Editing a nanobody against a Nocardia DUF7264 protein

The target is a DUF7264 domain-containing protein from an unclassified Nocardia, possibly just one domain of it: MTIGNVPIHDRLILVAGQDLLHEIRLPADSRLEVGTAVKLVIYDRTEATQLATWPASVDTDRVRWTVTSEQTDQITSPGARFRIYVDYPDDTTQCWYAGPVYRYH

The starting binder is a nanobody (VHH): EVQLVESGGGLVQPGGSLRLSCAASGSISSGDNTAWYRQAPGKGRELVAGIRWTGSIRYADSVKGRFTISRDNAKNTLYLQMNSLRPEDTAVYYCAFLVGGFRSPDLLSYWGQGTLVTVSS

The two are predicted to dock like this:
């Protein structure tokens, strides 16, 4: 039995010179409450230091990122990691995704 | 590393005013939620006022209409204007920069040392 909400483990892929354009859609019967905010946070290898924070555009059924290559190219720390946090209007926080940042040339 | 330094606390009579400041040093994320918490003797730490990284503002019911939170992003400084102070506002006031929401204050948060506010006649 697992207790707690485990984030989805995945990779964040960054390509030099390429903007990050990404979308997460909610299941058809799910909606994000108005006032929900979503951010992607980049950490160093130890997850002790935040290297960047990239806000998402939030709609009721999806979240989207448009992060320029100027921003993403600044992530040069070896072994960087990311998390996607959701701040709900009742001031609670959930982590949806967590994992390594993979730098593809 | 981020350091937070509070200032502006002191002794004030009921009905008086104080303005607290919290200066952040070092490299901080523009995506942090920021807040003032307070802790009275023998009690837990409670949210007083907060500004989410989106700009939305929260107040504890006990301070609405009397306290005003504001943030100067260019100076990395958080403020709390406290008016119409009451004895029950006596506490150590802490500023915090938080990754998470105000009910998740332990998640990768930075805290100041605290500044004492005493409201007494």
């Amino acid at each position: 039995m697992t207790i707690g909400n485990v984030p989805i483990h995945d990779r964040l892929i960054l390509v030099a010179g390429q903007d990050l354009l990404h979308e997460i859609r909610l299941p058809a019967d799910s909606r994000l409450e108005v006032g929900t905010a979503v951010k992607l946070v980049i950490y160093d290898r130890t997850e002790a230091t935040q290297l960047a924070t990239w806000p998402a555009s939030v709609d009721t059924d999806r979240v989207r990122w448009t992060v320029t290559s100027e921003q993403t190219d600044q992530i040069t720390s070896p072994g960087a990691r990311f998390r996607i946090y959701v701040d709900y209007p009742d001031d609670t926080t959930q982590c949806w995704y967590a994992g390594p940042v993979y730098r593809y040339h | 590393e981020v350091q937070l330094v509070e200032s502006g606390g002191g002794l004030v009579q009921p009905g008086g005013s104080l303005r607290l400041s919290c200066a952040a040093s070092g490299s901080i994320s523009s995506g942090d939620n920021t807040a003032w918490y307070r802790q009275a003797p023998g009690k837990g730490r409670e949210l007083v006022a907060g500004i989410r990284w989106t700009g939305s503002i929260r107040y504890a019911d006990s301070v609405k209409g009397r306290f005003t939170i504001s943030r100067d992003n260019a100076k990395n400084t958080l403020y709390l204007q406290m008016n119409s102070l009451r004895p029950e506002d006596t506490a150590v006031y802490y500023c915090a920069f938080l990754v998470g929401g105000f009910r998740s204050p332990d998640l990768l948060s930075y805290w100041g040392q605290g500044t004492l506010v005493t409201v007494s006649s």

The site is mostly β-strand, taking in target Ala37 to Lys39, Tyr43, Thr53 to Pro55, Tyr85, Asp87 and Asp91 to Thr93, with neighboring loops. The binder's CDR1 hydrogen-bonds to Lys39, Thr53 and Asp87. CDR2 lies over Ala37 and Pro55 and reaches the acidic Asp87 and Asp91, while CDR3 bonds through its backbone to Lys39, Asp91 and Thr93 and rests against Tyr43 and Tyr85.

Numbering is sequential along each chain, with no antibody scheme, and edits always refer to the binder. All structures and effects here are computed, and none has been confirmed by experiment.

1. Gly31Ala/Val99Leu/Arg103Gly is disfavored by the calculation relative to the starting design. The backbones of binder Gly31 and Val99 hydrogen-bond to target Lys39, Val99 also touches Tyr85, and Arg103 lies against target Asp91, bonding to its backbone and that of Asp90. The variant cannot be placed reliably. Removing a positive side chain from an acidic patch could be costly, but the three edits cannot be separated.

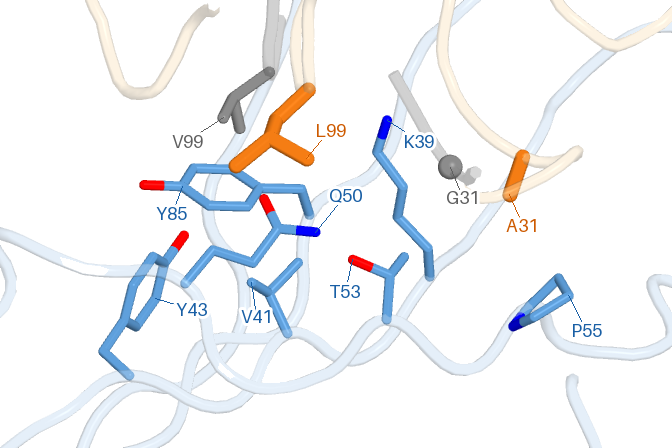
Val99Leu and Gly31Ala near target Lys39, Thr53 and Tyr85, with old side chains in gray, new ones in orange and target residues in blue. The close-ups each come from a single predicted structure, whose polar contacts are dashed; the description keeps to bonds found in a majority of the models.

2. Trp53His/Gly101Asp is predicted to bind worse than the starting design, and its binding mode is uncertain. Binder Trp53 covers target Ala37, Val38, Lys39 and Pro55 and hydrogen-bonds to Asp87, a spread that the smaller histidine would struggle to match. Gly101 bonds through its backbone to target Thr93, and an aspartate there would bring negative charge toward an already acidic surface.

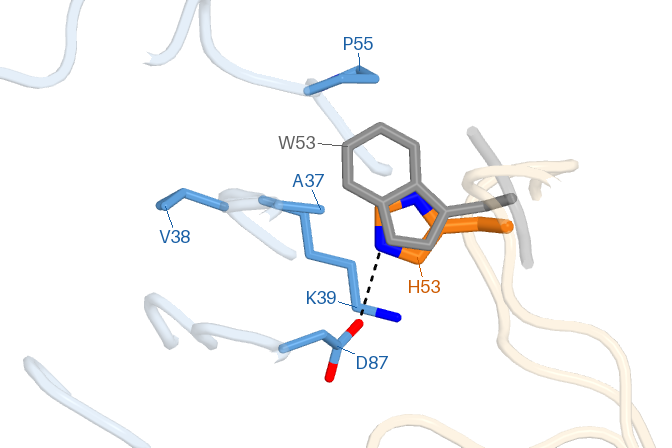
Trp53His with target Ala37, Val38, Lys39, Pro55 and Asp87.

3. Phe102Met/Leu108Gly comes out behind the starting design in the prediction. Binder Phe102 lies against target Asp91 and pairs with it backbone to backbone, while Leu108 leans on target Tyr43. The edits trade a rigid ring for a flexible chain and remove the leucine side chain. With no dependable model of the complex, I cannot say which matters.

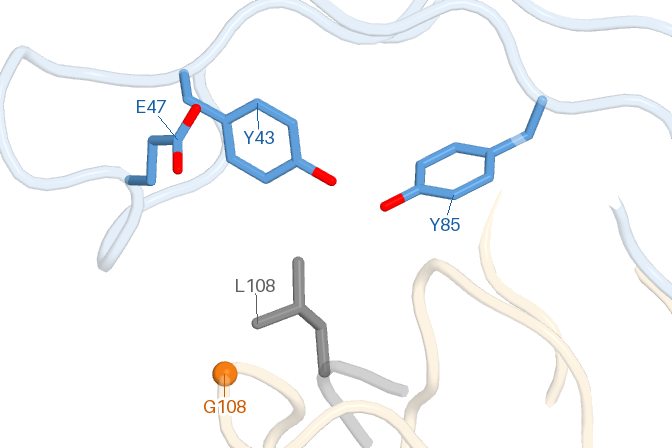
Leu108Gly beside target Tyr43, Glu47 and Tyr85.

4. Arg52His/Thr54Val is strongly favored by the calculation and becomes the best design so far. Binder Arg52 reached the backbone of target Gly35 and Asp87, whereas the compact His52 both sits against Asp87 and hydrogen-bonds to it. Position 54 only grazes target Ala37 with either residue. CDR3 also gains contacts: Arg103 meets target Thr92, Ser104 bonds to the Thr93 backbone, and Leu107 settles against Thr93. A better fit at Asp87 may help seat that loop, though the histidine is not tested alone.

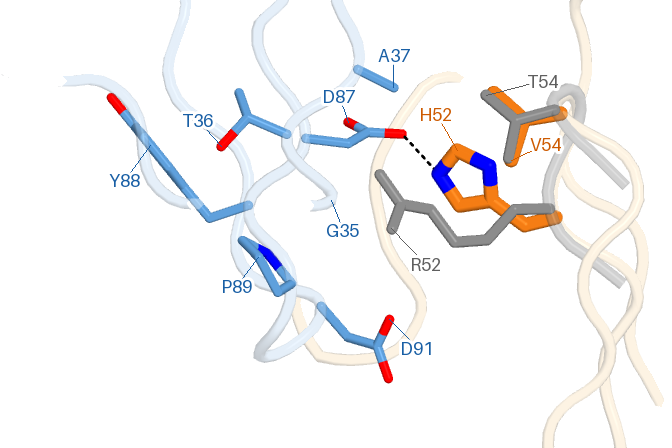
Arg52His and Thr54Val near target Gly35, Ala37 and Asp87.

5. Val54Tyr/Leu108Asn falls far behind the best design so far in the prediction. Locally it looks attractive: binder Tyr54 makes real contact with target Ala37, and Asn108 stays against Tyr43 while hydrogen-bonding to it and to the Glu47 backbone. But binder His52 leaves target Asp87 for Asp91, and Leu107 comes off Thr93. Although Arg58 picks up a bond to the target Pro89 backbone, the additions seem a poor exchange for those losses.

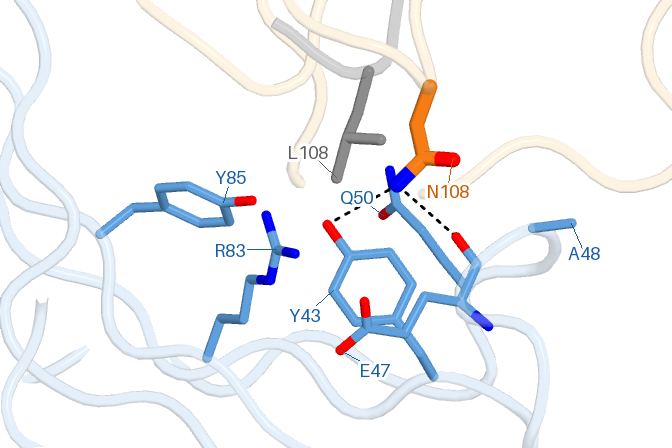
Leu108Asn with target Tyr43, Glu47 and Tyr85.

6. Gly31Ala/Gly101Lys is predicted to bind much worse than the best design so far, with no convincing placement on the target. Both binder glycines hydrogen-bond through the backbone, Gly31 to target Lys39 and Gly101 to Thr93. Lysine might seem suited to the nearby aspartates, but glycine allows close approaches and backbone angles that other residues do not, and position 101 may depend on that.

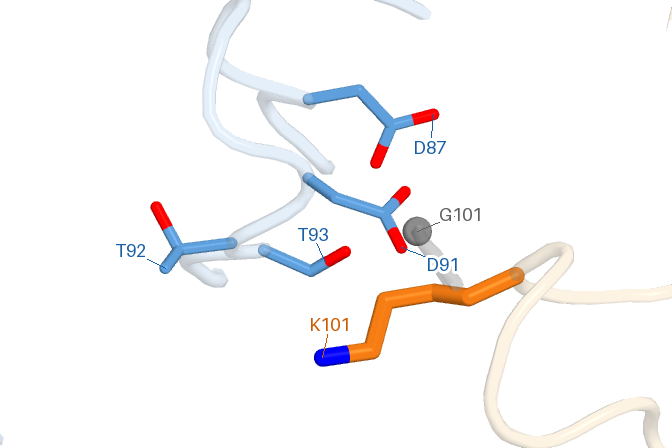
Gly101Lys near target Asp87, Asp91, Thr92 and Thr93.

7. The calculation strongly disfavors Gly31Thr/Phe102Arg/Leu108Trp against the best design so far. These edits alter the binder residues that meet target Lys39, Asp91 and Tyr43, respectively, and the resulting arrangement is too uncertain to read. An arginine beside Asp91 might promise a salt bridge, yet in this combination the complementary charge is not enough.

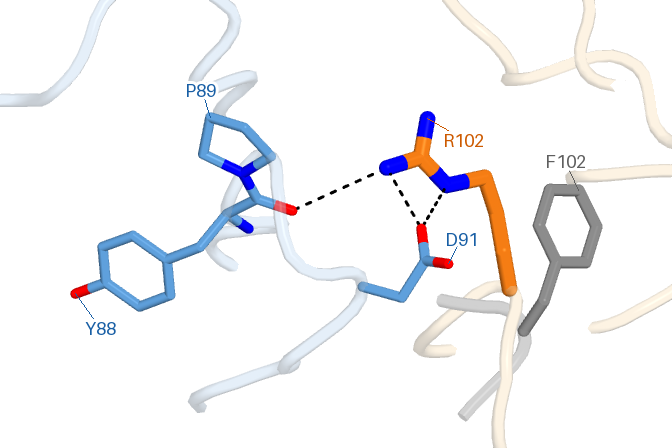
Phe102Arg with target Tyr88, Pro89 and Asp91.

8. Leu98Tyr/Phe102Trp also comes out far behind in the prediction and yields no trustworthy complex. Binder Leu98 only brushes target Lys39, while Phe102 sits in the stretch of CDR3 that pairs with target Asp91. Tryptophan keeps that position aromatic, but both edits add bulk, which could disturb the shape of the loop.

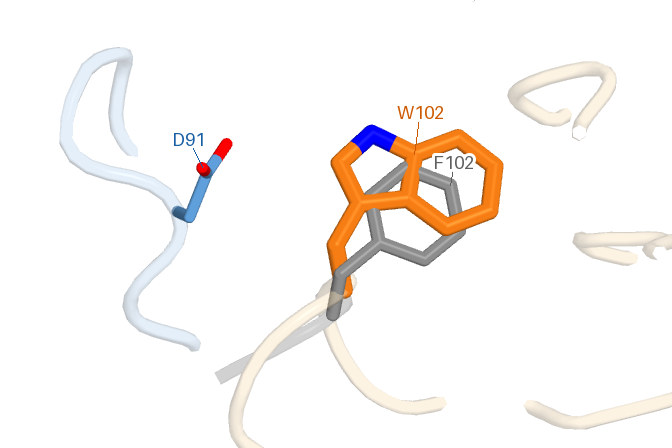
Phe102Trp next to target Asp91.

9. With Asp32Asn/Arg58Tyr/Gly100Arg, predicted binding is much worse than for the best design so far. Binder Asp32 hydrogen-bonds to target Gln50, Arg58 forms a salt bridge with Asp91, and Gly100 lies at the edge of contact with Asp87 and Thr93. Tyrosine cannot supply that salt bridge, and arginine may not fit at 100. Both explanations are conjecture, since the variant finds no well-defined position.

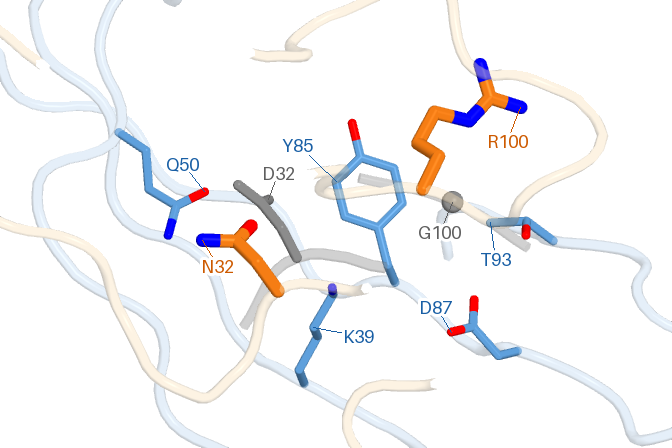
Asp32Asn and Gly100Arg among target Lys39, Gln50, Asp87 and Thr93.

10. Val99Met/Tyr110Trp is heavily disfavored by the calculation. Binder Met99 keeps the valine's backbone bond to target Lys39 and its contact with Tyr85, and extends to Val41, Tyr43 and Gln50. Meanwhile, binder Tyr110 had hydrogen-bonded to the target Ala48 backbone, and Trp110, lacking the hydroxyl, makes no lasting contact. Either that bond is valuable or methionine fits less comfortably than its wider reach suggests.

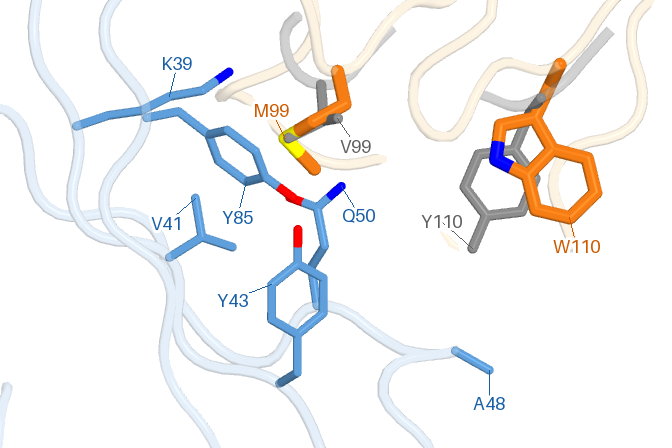
Val99Met and Tyr110Trp with target Lys39, Val41, Tyr43, Ala48, Gln50 and Tyr85.

11. In the prediction, Val99Pro/Ser104Ala trails the best design so far by a wide margin. Binder Pro99 preserves the contacts with target Lys39 and Tyr85. The visible losses are at target Thr93: Ala104 cannot make the serine's hydrogen bond to its backbone, and binder Leu107 lets go as well. That suggests position 104 needs a polar side chain, although proline could also be straining the loop.

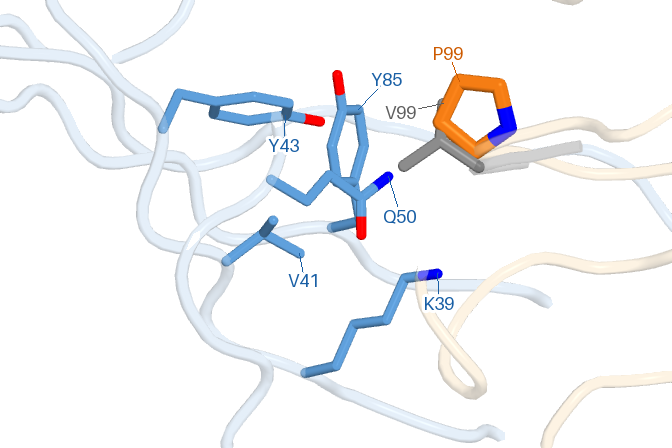
Val99Pro beside target Lys39, Val41, Tyr43 and Tyr85.

12. Ser29Ala/Gly100Ser/Leu108Tyr is predicted to bind worse than the best design so far. Binder positions 29 and 100 go from glancing contact to resting on target Gln50 and Thr93, respectively. Tyr108 gives up the leucine's contact with target Tyr43, instead lying against Arg83 and hydrogen-bonding to it and Glu47. Binder Leu107, however, loses both Tyr85 and Thr93, so the new contacts may come at the expense of how CDR3 sits.

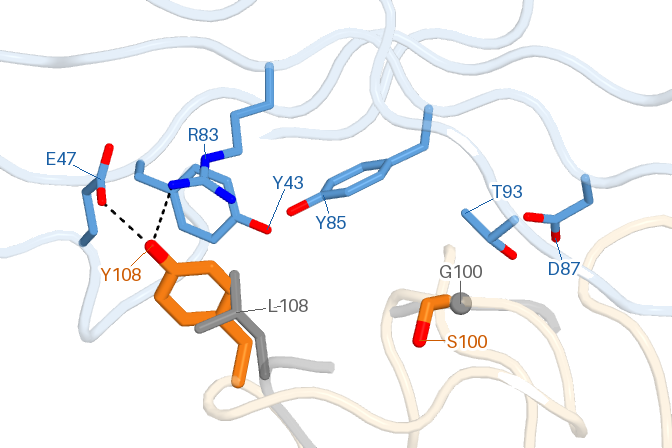
Leu108Tyr and Gly100Ser near target Tyr43, Glu47, Arg83, Tyr85 and Thr93.

13. Gly31Leu/Ser104Asp comes out ahead in the prediction, and both edits are carried forward. Binder Leu31 retains the glycine's backbone bond to target Lys39 and adds a nonpolar side chain against Thr53 and Pro55. Asp104 bonds to the target Thr93 backbone, as serine did. The new packing is the likelier source of the gain, though it is not isolated. Position 31 evidently has room, so the earlier alanine and threonine may have been too short to help, or let down by their accompanying edits.

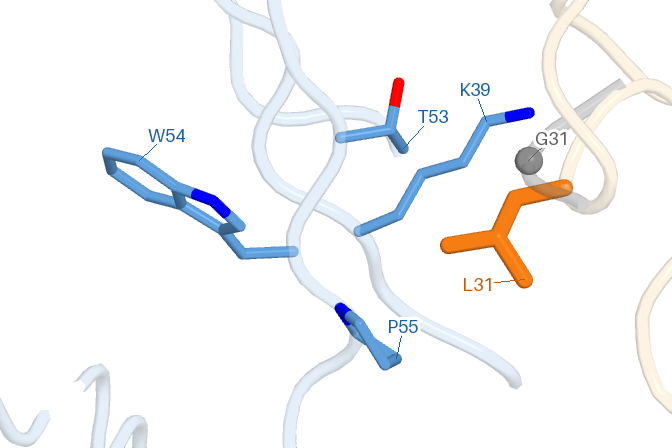
Gly31Leu with target Lys39, Thr53, Trp54 and Pro55.

14. Ser27Arg/Val54Thr/Leu108Gly is favored by the calculation over the round 13 design and becomes the best design so far. Binder Arg27 skims target Thr49 and Gln50, as serine did, and now Leu51 too. The restored Thr54 still just grazes target Ala37. Leu108 by this stage hardly reaches target Tyr43 and Tyr85, and Gly108 makes no persistent contact. These contacts do not explain the gain. They do suggest that the leucine is dispensable here, and the return to threonine points to His52 as the useful edit in round 4.

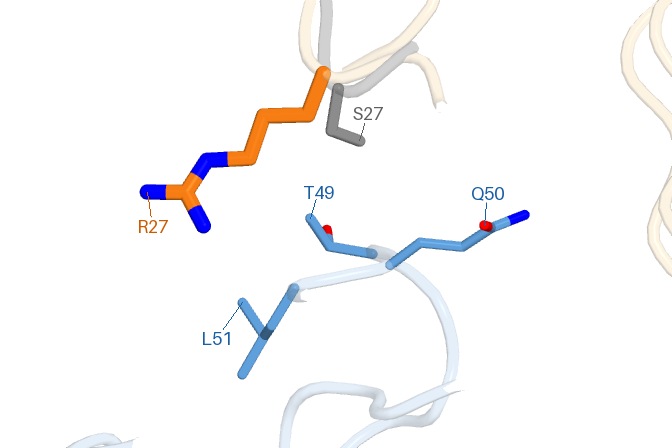
Ser27Arg near target Thr49, Gln50 and Leu51.

15. Leu31Glu/Gly100Glu is predicted to bind far worse than the best design so far, and the complex is no longer modelled with confidence. Binder position 31 puts a charge where leucine lay against target Thr53 and Pro55. At 100, a carboxylate replaces a glycine close to target Asp87. Lost nonpolar packing and repulsion between acids are both plausible causes.

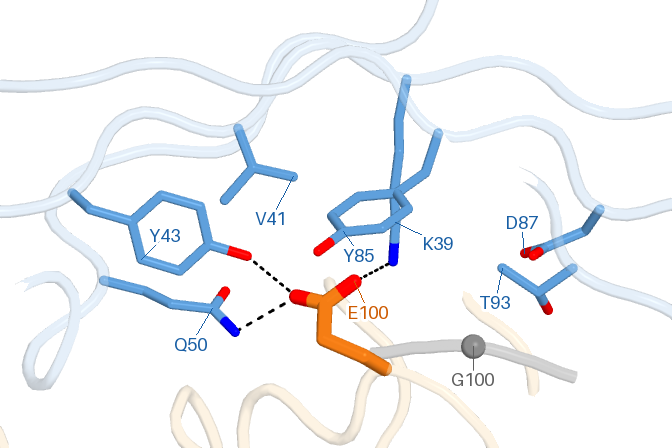
Gly100Glu among target Lys39, Tyr85, Asp87 and Thr93.

16. Ser29Gln/Arg103Ile lands far behind in the prediction. Binder Gln29 firms up a faint contact with target Gln50, and Ile103 keeps the arginine's backbone pairing with Asp91 and its packing against Asp91 and Thr92. Further along the binder, though, Asp104 loses its bond to target Thr93, and Leu107 leaves Tyr85 and Thr93. The β-branched isoleucine may reshape the loop, and it also removes a positive charge near target Asp90 and Asp91.

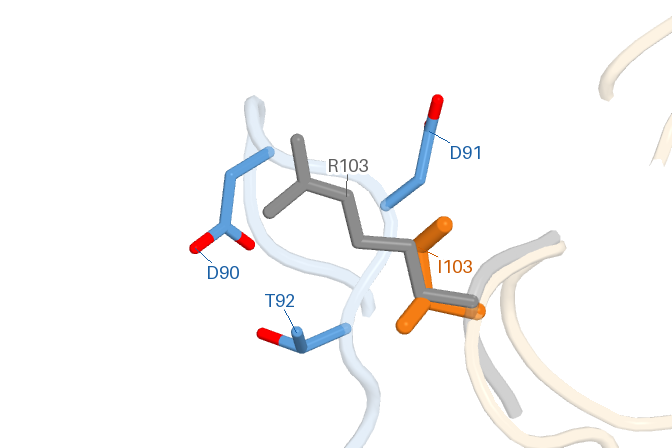
Arg103Ile with target Asp90, Asp91 and Thr92.

17. Gly101Arg/Asp104Ser is strongly disfavored by the calculation and leaves the binder without a credible placement. Binder Gly101 and Asp104 both hydrogen-bond to target Thr93. Serine at 104 made that bond in an earlier design, so suspicion falls on the arginine. Aspartate, lysine and arginine at 101 have each accompanied an unresolved complex, which hints at a problem of space or backbone shape, whatever the charge.

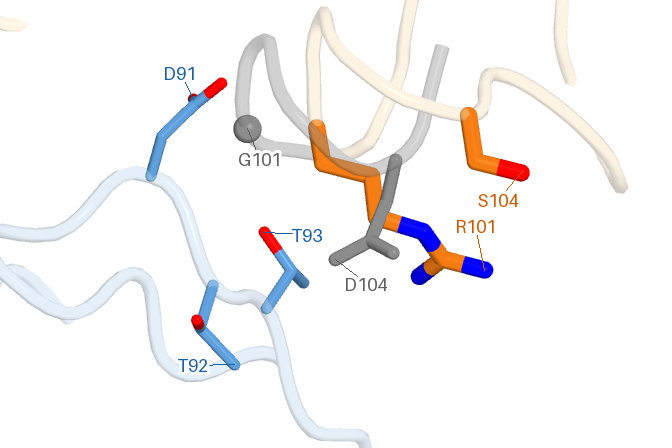
Gly101Arg and Asp104Ser beside target Asp91, Thr92 and Thr93.

18. For His52Asn/Thr54Tyr/Leu107Asp, predicted binding is much worse than for the best design so far, and no reliable complex emerges. The edits remove the binder's histidine ring from target Asp87, add bulk beside Ala37, and put a charge where Leu107 lay against target Tyr85 and Thr93. Any of these could be responsible.

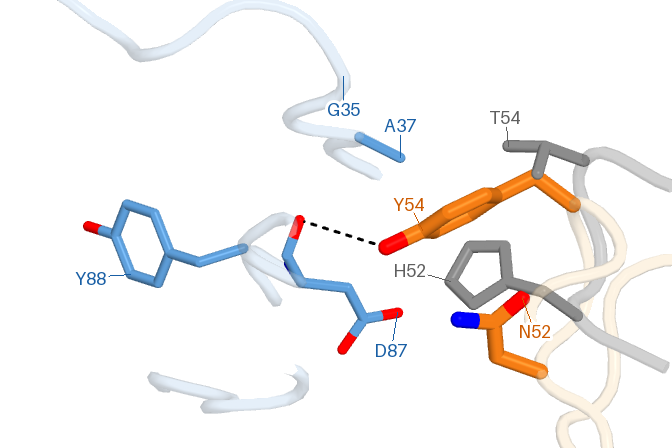
Thr54Tyr and His52Asn near target Gly35, Ala37, Asp87 and Tyr88.

The best design overall is that of round 14, which carries Ser27Arg/Gly31Leu/Arg52His/Ser104Asp/Leu108Gly, has a confidently modelled interface and is predicted to bind far better than the start: EVQLVESGGGLVQPGGSLRLSCAASGRISSLDNTAWYRQAPGKGRELVAGIHWTGSIRYADSVKGRFTISRDNAKNTLYLQMNSLRPEDTAVYYCAFLVGGFRDPDLGSYWGQGTLVTVSS

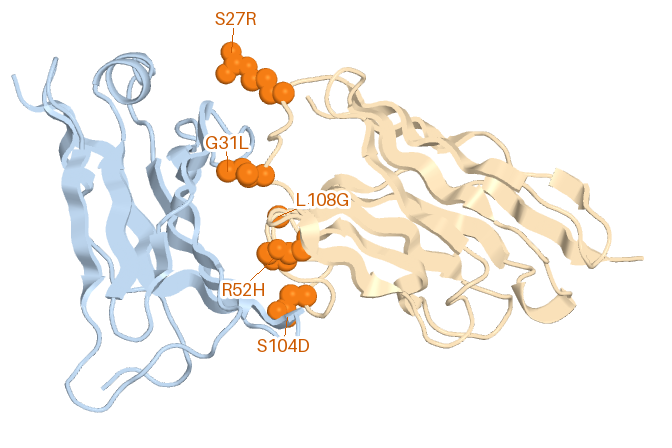
The whole final complex, with the target in pale blue, the binder in pale orange and the side chains that differ from the start as orange spheres.

What does this target want? Since edits always came in groups, the preferences at single positions are inferences. The predictions favor a binder that surrounds target Asp87 with uncharged hydrogen-bonding partners, here Asn33, His52 and Trp53, with the tryptophan's broad ring also covering target Ala37 to Lys39 and Pro55. They favor a nonpolar leucine at binder 31 against target Thr53 and Pro55, and a positive Arg58 opposite target Asp91. Binder Asp32 and Tyr110 add polar links to target Gln50 and Ala48.

In CDR3, the predictions favor keeping the loop seated along target Asp91 to Thr93. That means glycines at binder 100 and 101, Phe102 and Arg103 pairing with the Asp91 backbone, a small hydrogen-bonding residue at 104, and compact nonpolar Val99 and Leu107 against target Tyr85. Binder 54 does well as threonine or valine, and 108 can do without a side chain.

The predictions weigh against charged residues at binder 100 or 101, replacing Phe102, and tyrosine at 54. They also caution against adding contacts that come with the loss of existing ones: every variant in which binder Leu107 is seen to leave target Thr93 comes out behind, whatever it gains elsewhere.